The binder, an antibody Fv, covered a largely helical surface of FlgN from Planctomycetaceae, where hydrophobic side chains lay among charged residues and glutamines. Every structure and every verdict on binding came from prediction, not measurement.

Target sequence: MTSTEMIDYFKLFSVRLEYSKALLKLSFQQQDLINQDDYSGLLDVLGKKQRLLGQLDQYKKQLPALWEKWKSDRDQLPEEKRESCERILSESEAVLAKLLENEDTSTQCMVDRRDRTKQQIQSLNQGEKVGEAYRDSLAPVTHRHLNIDQ

Starting design: VH: EVQLVESGGGVVQPGRSLRLSCAASGFTFSDYNMHWVRQAPGKGPEWVAVISADGSNKHSADSVKGRFTISRDNSFNTLYLQMNSLGPEDTAVYYCARSLPGFRLYPLINGAQFWGQGTLVTVSS VL: QSVLTQPPSVSGAPGQRVTISCTGSSSNVGGIGFVHWYQQLPGRAPKLLIFDNNKRPSGVPDRFSGSKSGTSASLAITGLQTEDEAYYYCQSLIIELEARVFGGGTKVTVL

A model of the two together, with the target as the first chain:
């Protein structure tokens, strides 16, 4: 049996985690730029986030089949491999939770600043829509059959 | 046996266009992501572009973005690179490469496994 | 120049062990970390030697091994042979750039 013939769940879940981490890093940069009133830098960060979300959309097309396959395979994996995958999935949920928390905070900051500088806020409304897309592209809980529900 | 044969290289003047082809055999072409990688004389390799197995997802290096387009024809087992607005910095041997298996819709994740022998593109006035 | 830093050269006598480092950052080697290693013999196309940090393709001798720790990856060649004299390149994904990047390369010289 070769590794190229089996689903590498660790690698698949690691990809999702690393995209989420990259988005979280950009979310922290976004928050800093909002606090500094640096709207040029903010537009740059929003562009980078949009590109990463596009990649997650492509991954999302495979998610229903992936989660079904994982659910059927997980109890048959060697314990060490299953535990490694479950650690990655658990870390992904923690990163997602922090990302959503930061995005909510940044959205509120932009709304508050919108009242003071209305003309400059037009590009920030685009950023709020990108923030909403994070939730949709990072896989809703109903598409994950994680060990948490067991 | 996996075989990848690049063609279409040559000498062109700056500003011109060129289209490279890569004929694939010895594997199910439509199952694999495909790459173009280039290597300038005396330099290391530089990744240029990648395309998903079904052609729906593409990425290219910033140095060629907007000028080069990767494409594939799965019915003829052929990979393409359309190169527009060529400059001297594009002079290199261009390699076609088959990706490691898996991630058929996420072509960036896996790197190149099997490489052709390359085709030389020289851009000079 | 290169996001991934390799020593320009290393050398060893036949039978010895050499290692080649590939230093990146938390954005590539330290993050997702699917580091590949390629061997390029003079006048030839690169050949995949190690993939996903430490896995060997079929046909690659087990004297080649890869590892990753933190933001650095390493290729080890044990039982060094004269035909191992070549350039060796690491490669990693940089998710923020949506690009794959090669290291600058390391020439291995067999003394």
């Amino acid at each position: 049996m070769t590794s190229t013939e089996m689903i590498d769940y660790f690698k698949l879940f690691s990809v999702r985690l690393e995209y989420s981490k990259a988005l979280l890093k950009l979310s922290f940069q976004q928050q800093d730029l909002i606090n500094q009133d640096d709207y040029s830098g903010l537009l740059d960060v929003l562009g980078k986030k949009q590109r990463l979300l596009g990649q997650l959309d492509q991954y999302k097309k495979q998610l229903p089949a992936l989660w079904e396959k994982w659910k059927s395979d997980r109890d048959q994996l060697p314990e060490e491999k299953r535990e490694s995958c479950e650690r990655i999935l658990s870390e992904s949920e923690a990163v997602l939770a922090k990302l959503l928390e930061n995005e909510d905070t940044s959205t509120q900051c932009m709304v508050d600043r919108r009242d003071r500088t209305k003309q400059q806020i037009q590009s920030l409304n685009q950023g709020e829509k990108v923030g909403e897309a994070y939730r949709d592209s990072l896989a809703p809980v109903t598409h994950r059959h994680l060990n948490i529900d067991q | 046996e996996v075989q990848l044969v690049e063609s279409g290289g040559g000498v062109v003047q700056p500003g011109r266009s060129l289209r490279l082809s890569c004929a694939a055999s010895g594997f199910t072409f439509s199952d694999y992501n495909m790459h173009w990688v280039r290597q300038a004389p005396g330099k290391g390799p530089e990744w240029v572009a990648v395309i998903s197995a079904d052609g729906s997802n593409k990425h290219s290096a910033d140095s060629v973005k907007g000028r080069f387009t990767i494409s594939r024809d799965n019915s003829f087992n052929t990979l393409y690179l359309q190169m527009n607005s060529l400059g001297p910095e594009d002079t290199a041997v261009y390699y076609c490469a088959r990706s490691l298996p898996g991630f058929r819709l996420y072509p960036l994740i896996n790197g190149a496994q099997f490489w052709g022998q390359g085709t030389l593109v020289t851009v000079s006035s | 120049q290169s996001v991934l830093t390799q020593p320009p050269s290393v050398s060893g006598a036949p039978g010895q062990r050499v290692t080649i480092s590939c230093t990146g950052s938390s954005s590539n080697v330290g993050g997702i970390g699917f580091v590949h290693w390629y061997q390029q013999l003079p006048g030839r196309a690169p050949k995949l030697l190690i993939f996903d940090n430490n896995k060997r393709p079929s046909g690659v001798p087990d004297r080649f091994s890869g590892s990753k720790s933190g933001t650095s990856a390493s290729l080890a060649i044990t039982g060094l042979q004269t035909e191992d004299e070549a350039y060796y390149y690491c490669q990693s994904l940089i998710i923020e750039l949506e690009a794959r990047v090669f290291g600058g390369g390391t020439k291995v010289t067999v003394l």

Numbering is sequential along each chain; binder residues are marked heavy or light, and unmarked residues belong to FlgN. At the start, CDR-H3 reached from K11, L12 and V15 across to Q55, Y59 and Q62. The light chain packed around E18 and Y19 and formed salt bridges with D8, K11 and R51. Each variant was built on, and compared with, the best design so far, called the baseline.

Variant 1, heavy N57->L with heavy F103->Y, was predicted to impair binding. Heavy N57 had rested against Q58, and heavy F103 against K11 and L12. The mutations removed a polar amide and added a ring hydroxyl, but the variant could not be placed reliably, so its contacts were unknown.

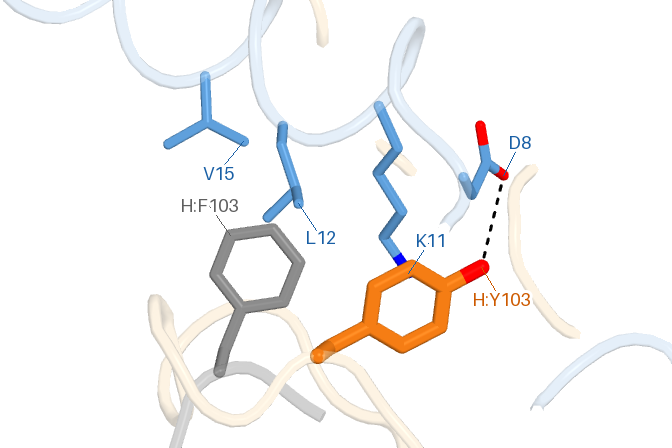
Heavy F103->Y near D8, K11, L12 and V15, with the old side chain gray, the new one orange and target residues blue. These views use one predicted model apiece and draw its polar contacts as dashes; some don't hold up in repeat predictions, and the text doesn't count them.

Light I32->T and light F34->Y, in variant 2, were expected to hurt badly. The isoleucine had covered V15 and E18, and the phenylalanine had lain against K11. No dependable pose emerged, though making both side chains more polar may have weakened this packing.

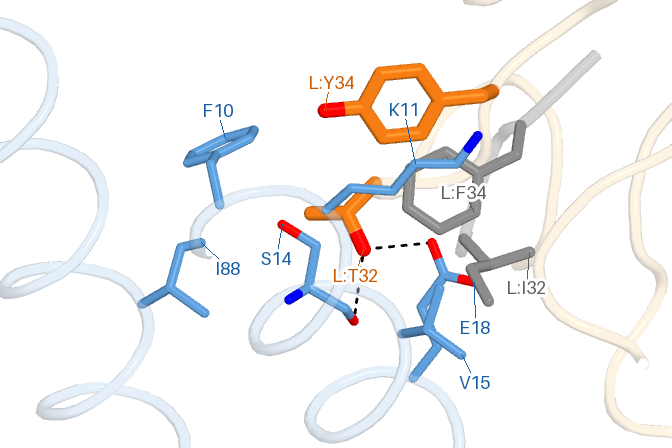
Light I32->T and light F34->Y beside K11, S14, V15 and E18.

Variant 3 combined heavy Y106->W with light D52->P, and predicted binding fell sharply. The tyrosine had packed against Q55 and Y59 and hydrogen-bonded to their backbone, while the aspartate had paired with K11. The new pose was uncertain, but tryptophan lacks the hydroxyl and proline cannot form a salt bridge.

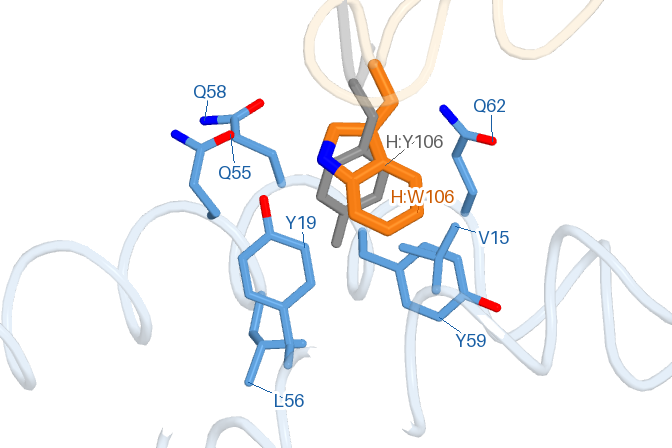
Heavy Y106->W, overlaid on the baseline pose, near Y19, Q55, Q58 and Y59.

In variant 4, heavy Y106->H and heavy I109->L were predicted to impair binding. The shorter histidine may have failed to reach the tyrosine's partners, and leucine may have fitted V15 differently from isoleucine. Without a trustworthy pose, neither explanation could be checked.

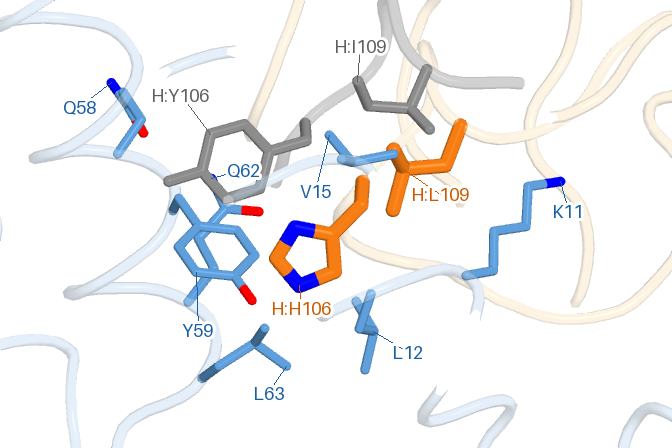
Heavy Y106->H and heavy I109->L with V15, Q58, Y59 and Q62.

Pairing heavy F103->L with heavy I109->L in variant 5 was expected to hurt severely. Both mutations kept hydrophobic character while reshaping the side chains that had covered K11, L12 and V15. The complex was too uncertain to show which mattered.

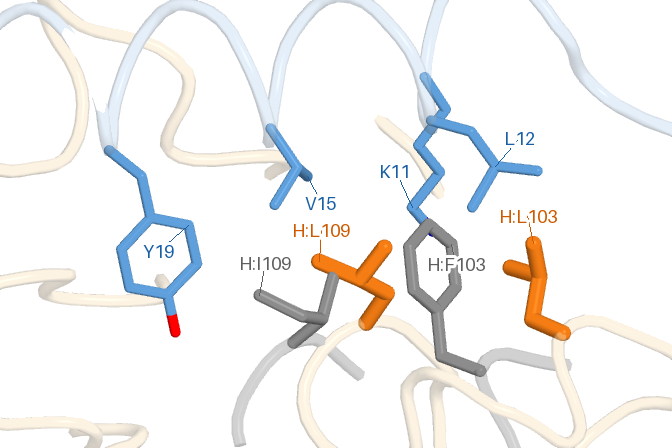
Heavy F103->L and heavy I109->L alongside K11, L12, V15 and Y19.

Variant 6 carried light I95->H and light E96->S, with a large predicted loss of binding. Light I95 had packed against E18 and Y19, and light E96 against A22. A polar ring and a shorter side chain may have covered this patch poorly, although no reliable pose was obtained.

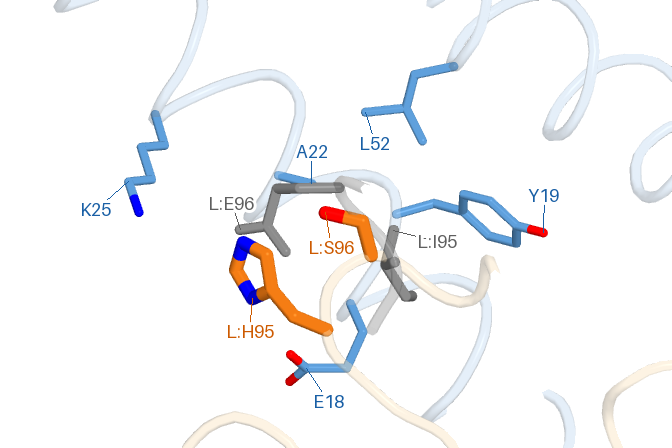
Light I95->H and light E96->S near E18, Y19, A22 and K25.

Light D52->I with light I95->F, variant 7, was expected to hurt. It removed the charge that had paired with K11 and put a bulkier group at the position facing E18 and Y19. Either could have contributed, but its placement remained unresolved. The starting design was still the baseline.

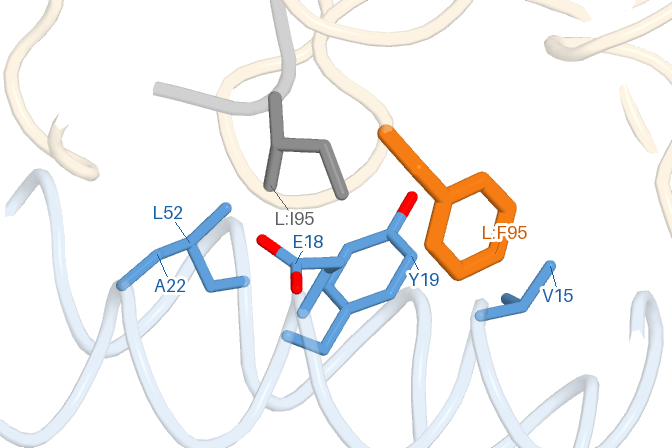
Light I95->F, overlaid on the baseline pose, with E18, Y19, A22 and L52.

Variant 8 introduced light I32->L and light L97->E and was predicted to improve binding greatly. Light L32 packed against S14 and E18, where isoleucine had met V15 and E18. Light L97 had made no consistent contact, whereas the glutamate formed a salt bridge with K48. Elsewhere, heavy Y106 gained packing with V15 and R16 and a hydrogen bond to R16, and light D52 no longer sat close to the like-charged D8. The added charge pair was a plausible contributor, though neither mutation was tested alone. Both were carried forward.

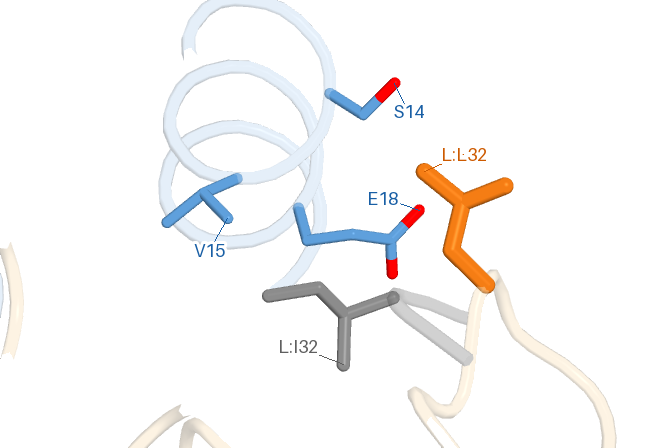
Light I32->L beside S14, V15 and E18.

Heavy L105->R and heavy Y106->L, in variant 9, were expected to help. In the baseline, heavy L105 had touched Y59; arginine instead hydrogen-bonded to Q58, lay along K61 and Q62, and made a backbone hydrogen bond with Q62. Heavy L106 gave up the tyrosine's hydrogen bonds and its contacts with V15, R16 and Y19, settling against Q55, Q58 and Y59. Heavy R104 also gained a backbone hydrogen bond with Q62, and heavy I109 reached Y19. A long polar side chain may have suited this glutamine-rich stretch. The variant became the baseline.

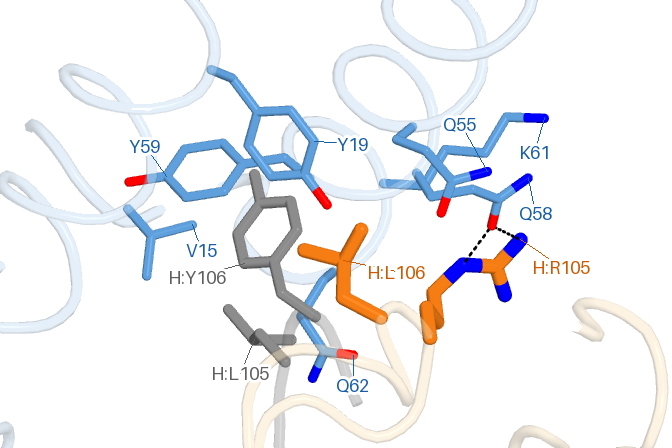
Heavy L105->R and heavy Y106->L among Q55, Q58, Y59, K61 and Q62.

For variant 10, heavy G102->L with light E98->D, the prediction was weaker binding. Heavy position 102 made no stable target contact before or after. Light D98 kept the salt bridge to R51 but lost the glutamate's packing against it. The shorter reach may have mattered, as may the loss of a flexible glycine from CDR-H3.

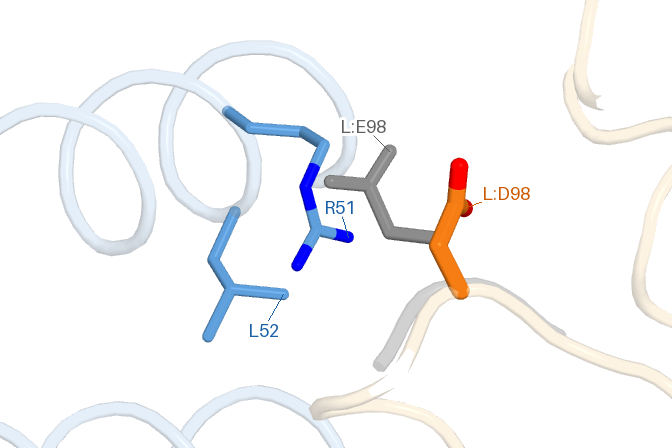
Light E98->D with R51 and L52.

Variant 11, heavy P101->I plus light S27->M, was predicted to impair binding substantially. Light S27 had hydrogen-bonded to K25, a role poorly suited to methionine. Heavy P101 had no persistent target contact but may have shaped its loop. The new contacts could not be established.

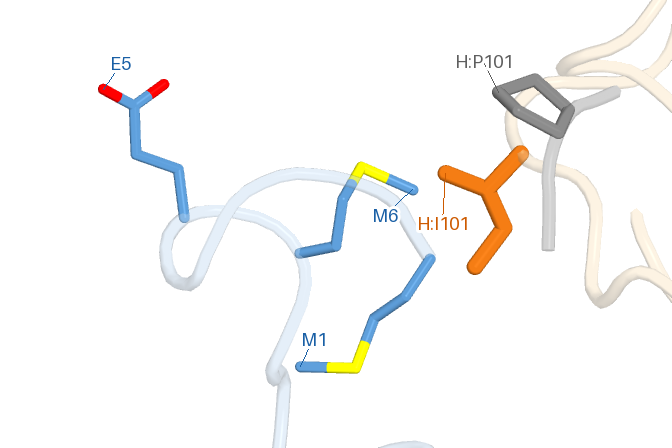
Heavy P101->I shown with M1, E5 and M6.

In variant 12, heavy F103->L and light G33->I were predicted to improve binding. The phenylalanine had packed against K11, L12 and V15, while leucine only grazed K11, L12 and Q62. Light I33 met E18, where glycine had made no lasting contact. Light L32 also reached I88, and light I95 reached L52. These light-chain gains may have outweighed the thinner heavy-chain contact. Heavy F103->L had also appeared in variant 5, with another partner and baseline, so its own effect remained unclear. Both mutations entered the baseline.

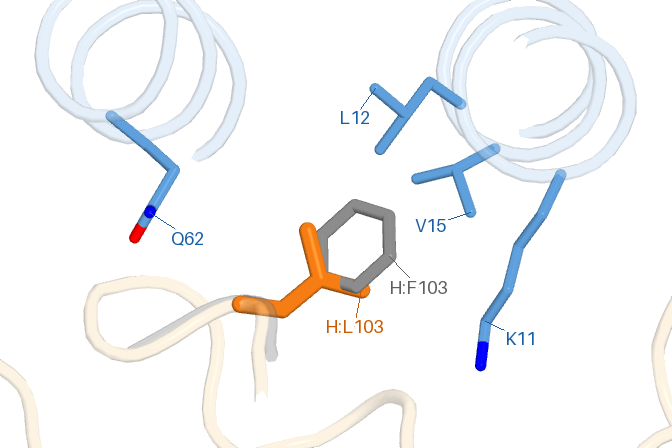
Heavy F103->L near K11, L12, V15 and Q62.

Heavy R105->D with light F34->E, variant 13, was expected to hurt considerably. The aspartate still touched Q58 and hydrogen-bonded to Q62, but lacked the arginine's packing along K61 and Q62. Light E34 gained a salt bridge with K11 and lost the ring's contact with S14. Hydrogen bonds from heavy N57 to Q55, heavy R104 to Q62 and heavy N110 to K11 also disappeared, and the new charge pair apparently did not compensate.

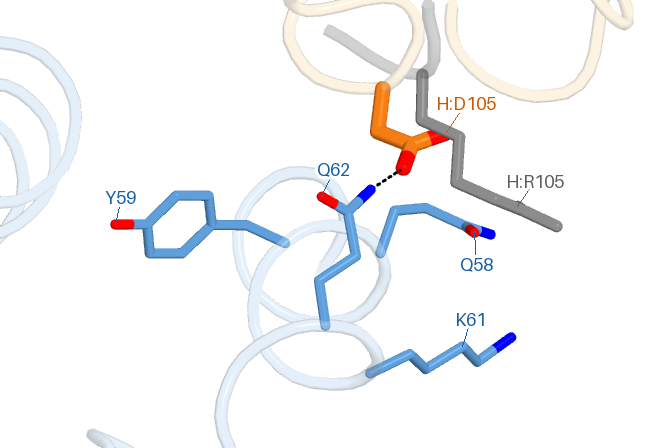
Heavy R105->D beside Q58, Y59, K61 and Q62.

Variant 14 joined heavy R105->N to light E98->R and showed a steep drop in predicted binding. Of the arginine's contacts, asparagine retained only packing against Q62. Light R98 still touched R51, but a salt bridge had become a meeting of positive charges, probably a repulsive one. Heavy N57 lost its hydrogen bond to Q55, and heavy H59 its packing there.

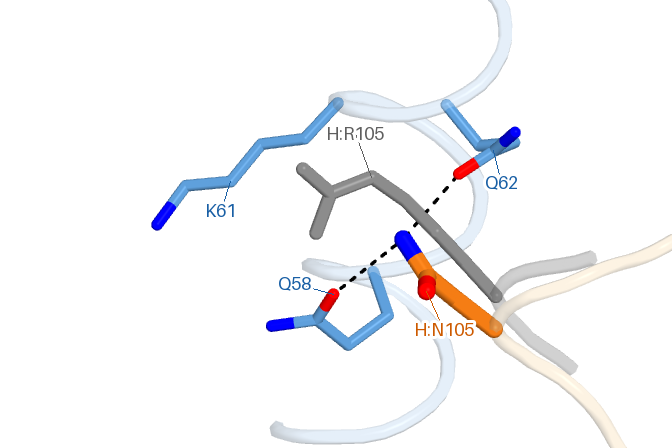
Heavy R105->N with Q58, K61 and Q62.

With heavy R105->Y and light I33->D, variant 15 left predicted binding essentially unchanged. Tyrosine lay along Q58, K61 and Q62 without the arginine's hydrogen bonds. Light D33 brought a negative charge near E18, and light L32 lost its hold on S14 and E18. New packing by light F34 on V15 and E18, and by heavy L103 on Q62, may have offset these costs. The baseline was retained.

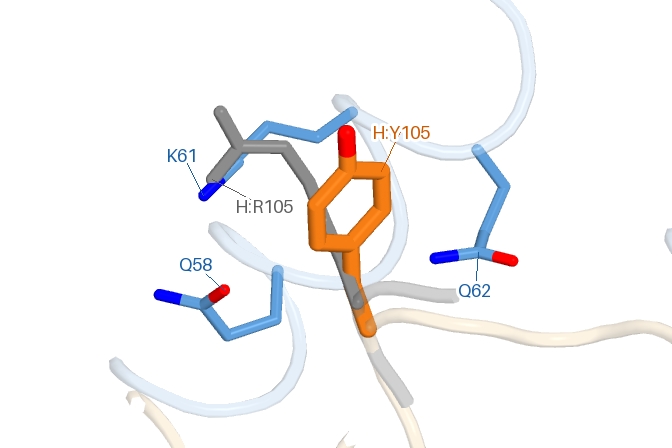
Heavy R105->Y alongside Q58, K61 and Q62.

Variant 16, heavy I109->V with light E98->Y, was expected to hurt. The smaller valine kept V15 but no longer reached Y19. Light Y98 packed against R51 and L52 without the glutamate's salt bridge, while light I95 lost L52 and heavy H59 stopped packing against Q55. Any of these losses could have contributed.

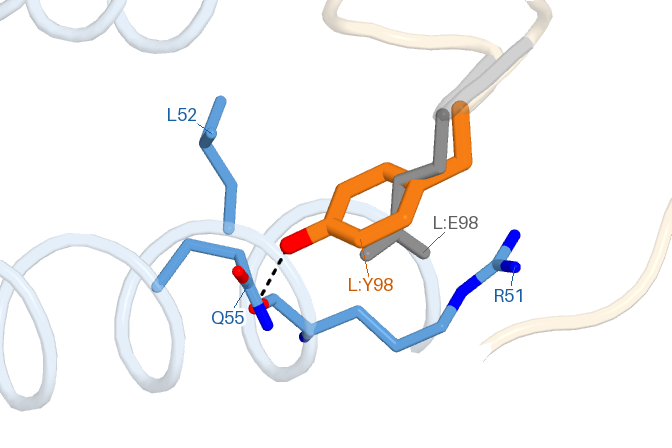
Light E98->Y near R51, L52 and Q55.

The best design overall was variant 12, which had a confidently modelled interface and was predicted to bind far better than the start. It carried heavy F103->L, L105->R and Y106->L, and light I32->L, G33->I and L97->E.

Final design: VH: EVQLVESGGGVVQPGRSLRLSCAASGFTFSDYNMHWVRQAPGKGPEWVAVISADGSNKHSADSVKGRFTISRDNSFNTLYLQMNSLGPEDTAVYYCARSLPGLRRLPLINGAQFWGQGTLVTVSS VL: QSVLTQPPSVSGAPGQRVTISCTGSSSNVGGLIFVHWYQQLPGRAPKLLIFDNNKRPSGVPDRFSGSKSGTSASLAITGLQTEDEAYYYCQSLIIEEEARVFGGGTKVTVL

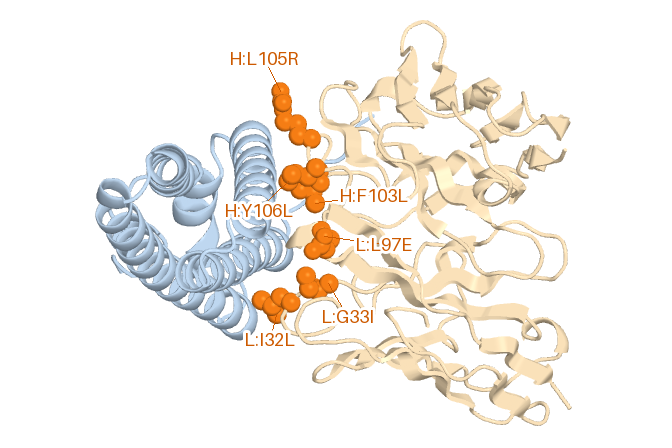
The final complex, with FlgN pale blue, the binder pale orange and side chains that differ from the start as orange spheres.

Because mutations came in pairs, preferences at single positions remained inferences. The predictions favored hydrophobic packing across the helical face: light L32 and light I33 at E18, light F34 at K11 and S14, light I95 around Y19, A22 and L52, heavy I109 at V15 and Y19, and heavy L106 at Q55 and Y59. They also favored complementary charges, with light E96, E97 and E98 meeting the target's K25, K48 and R51, light D52 meeting K11, and light K55 meeting D8. Heavy position 105 appeared to need a side chain large enough to lie along K61 and Q62, arginine or possibly tyrosine. Hydrogen bonds from heavy N57 and heavy H59 to Q55, and from heavy N110 to K11, supported the interface.

The predictions disfavored variants with short polar residues at heavy 105, more polar residues at light 34, or replacements for isoleucine at heavy 109 or light 95. They likewise argued against shortening the glutamate at light 98, or removing or reversing its charge opposite R51.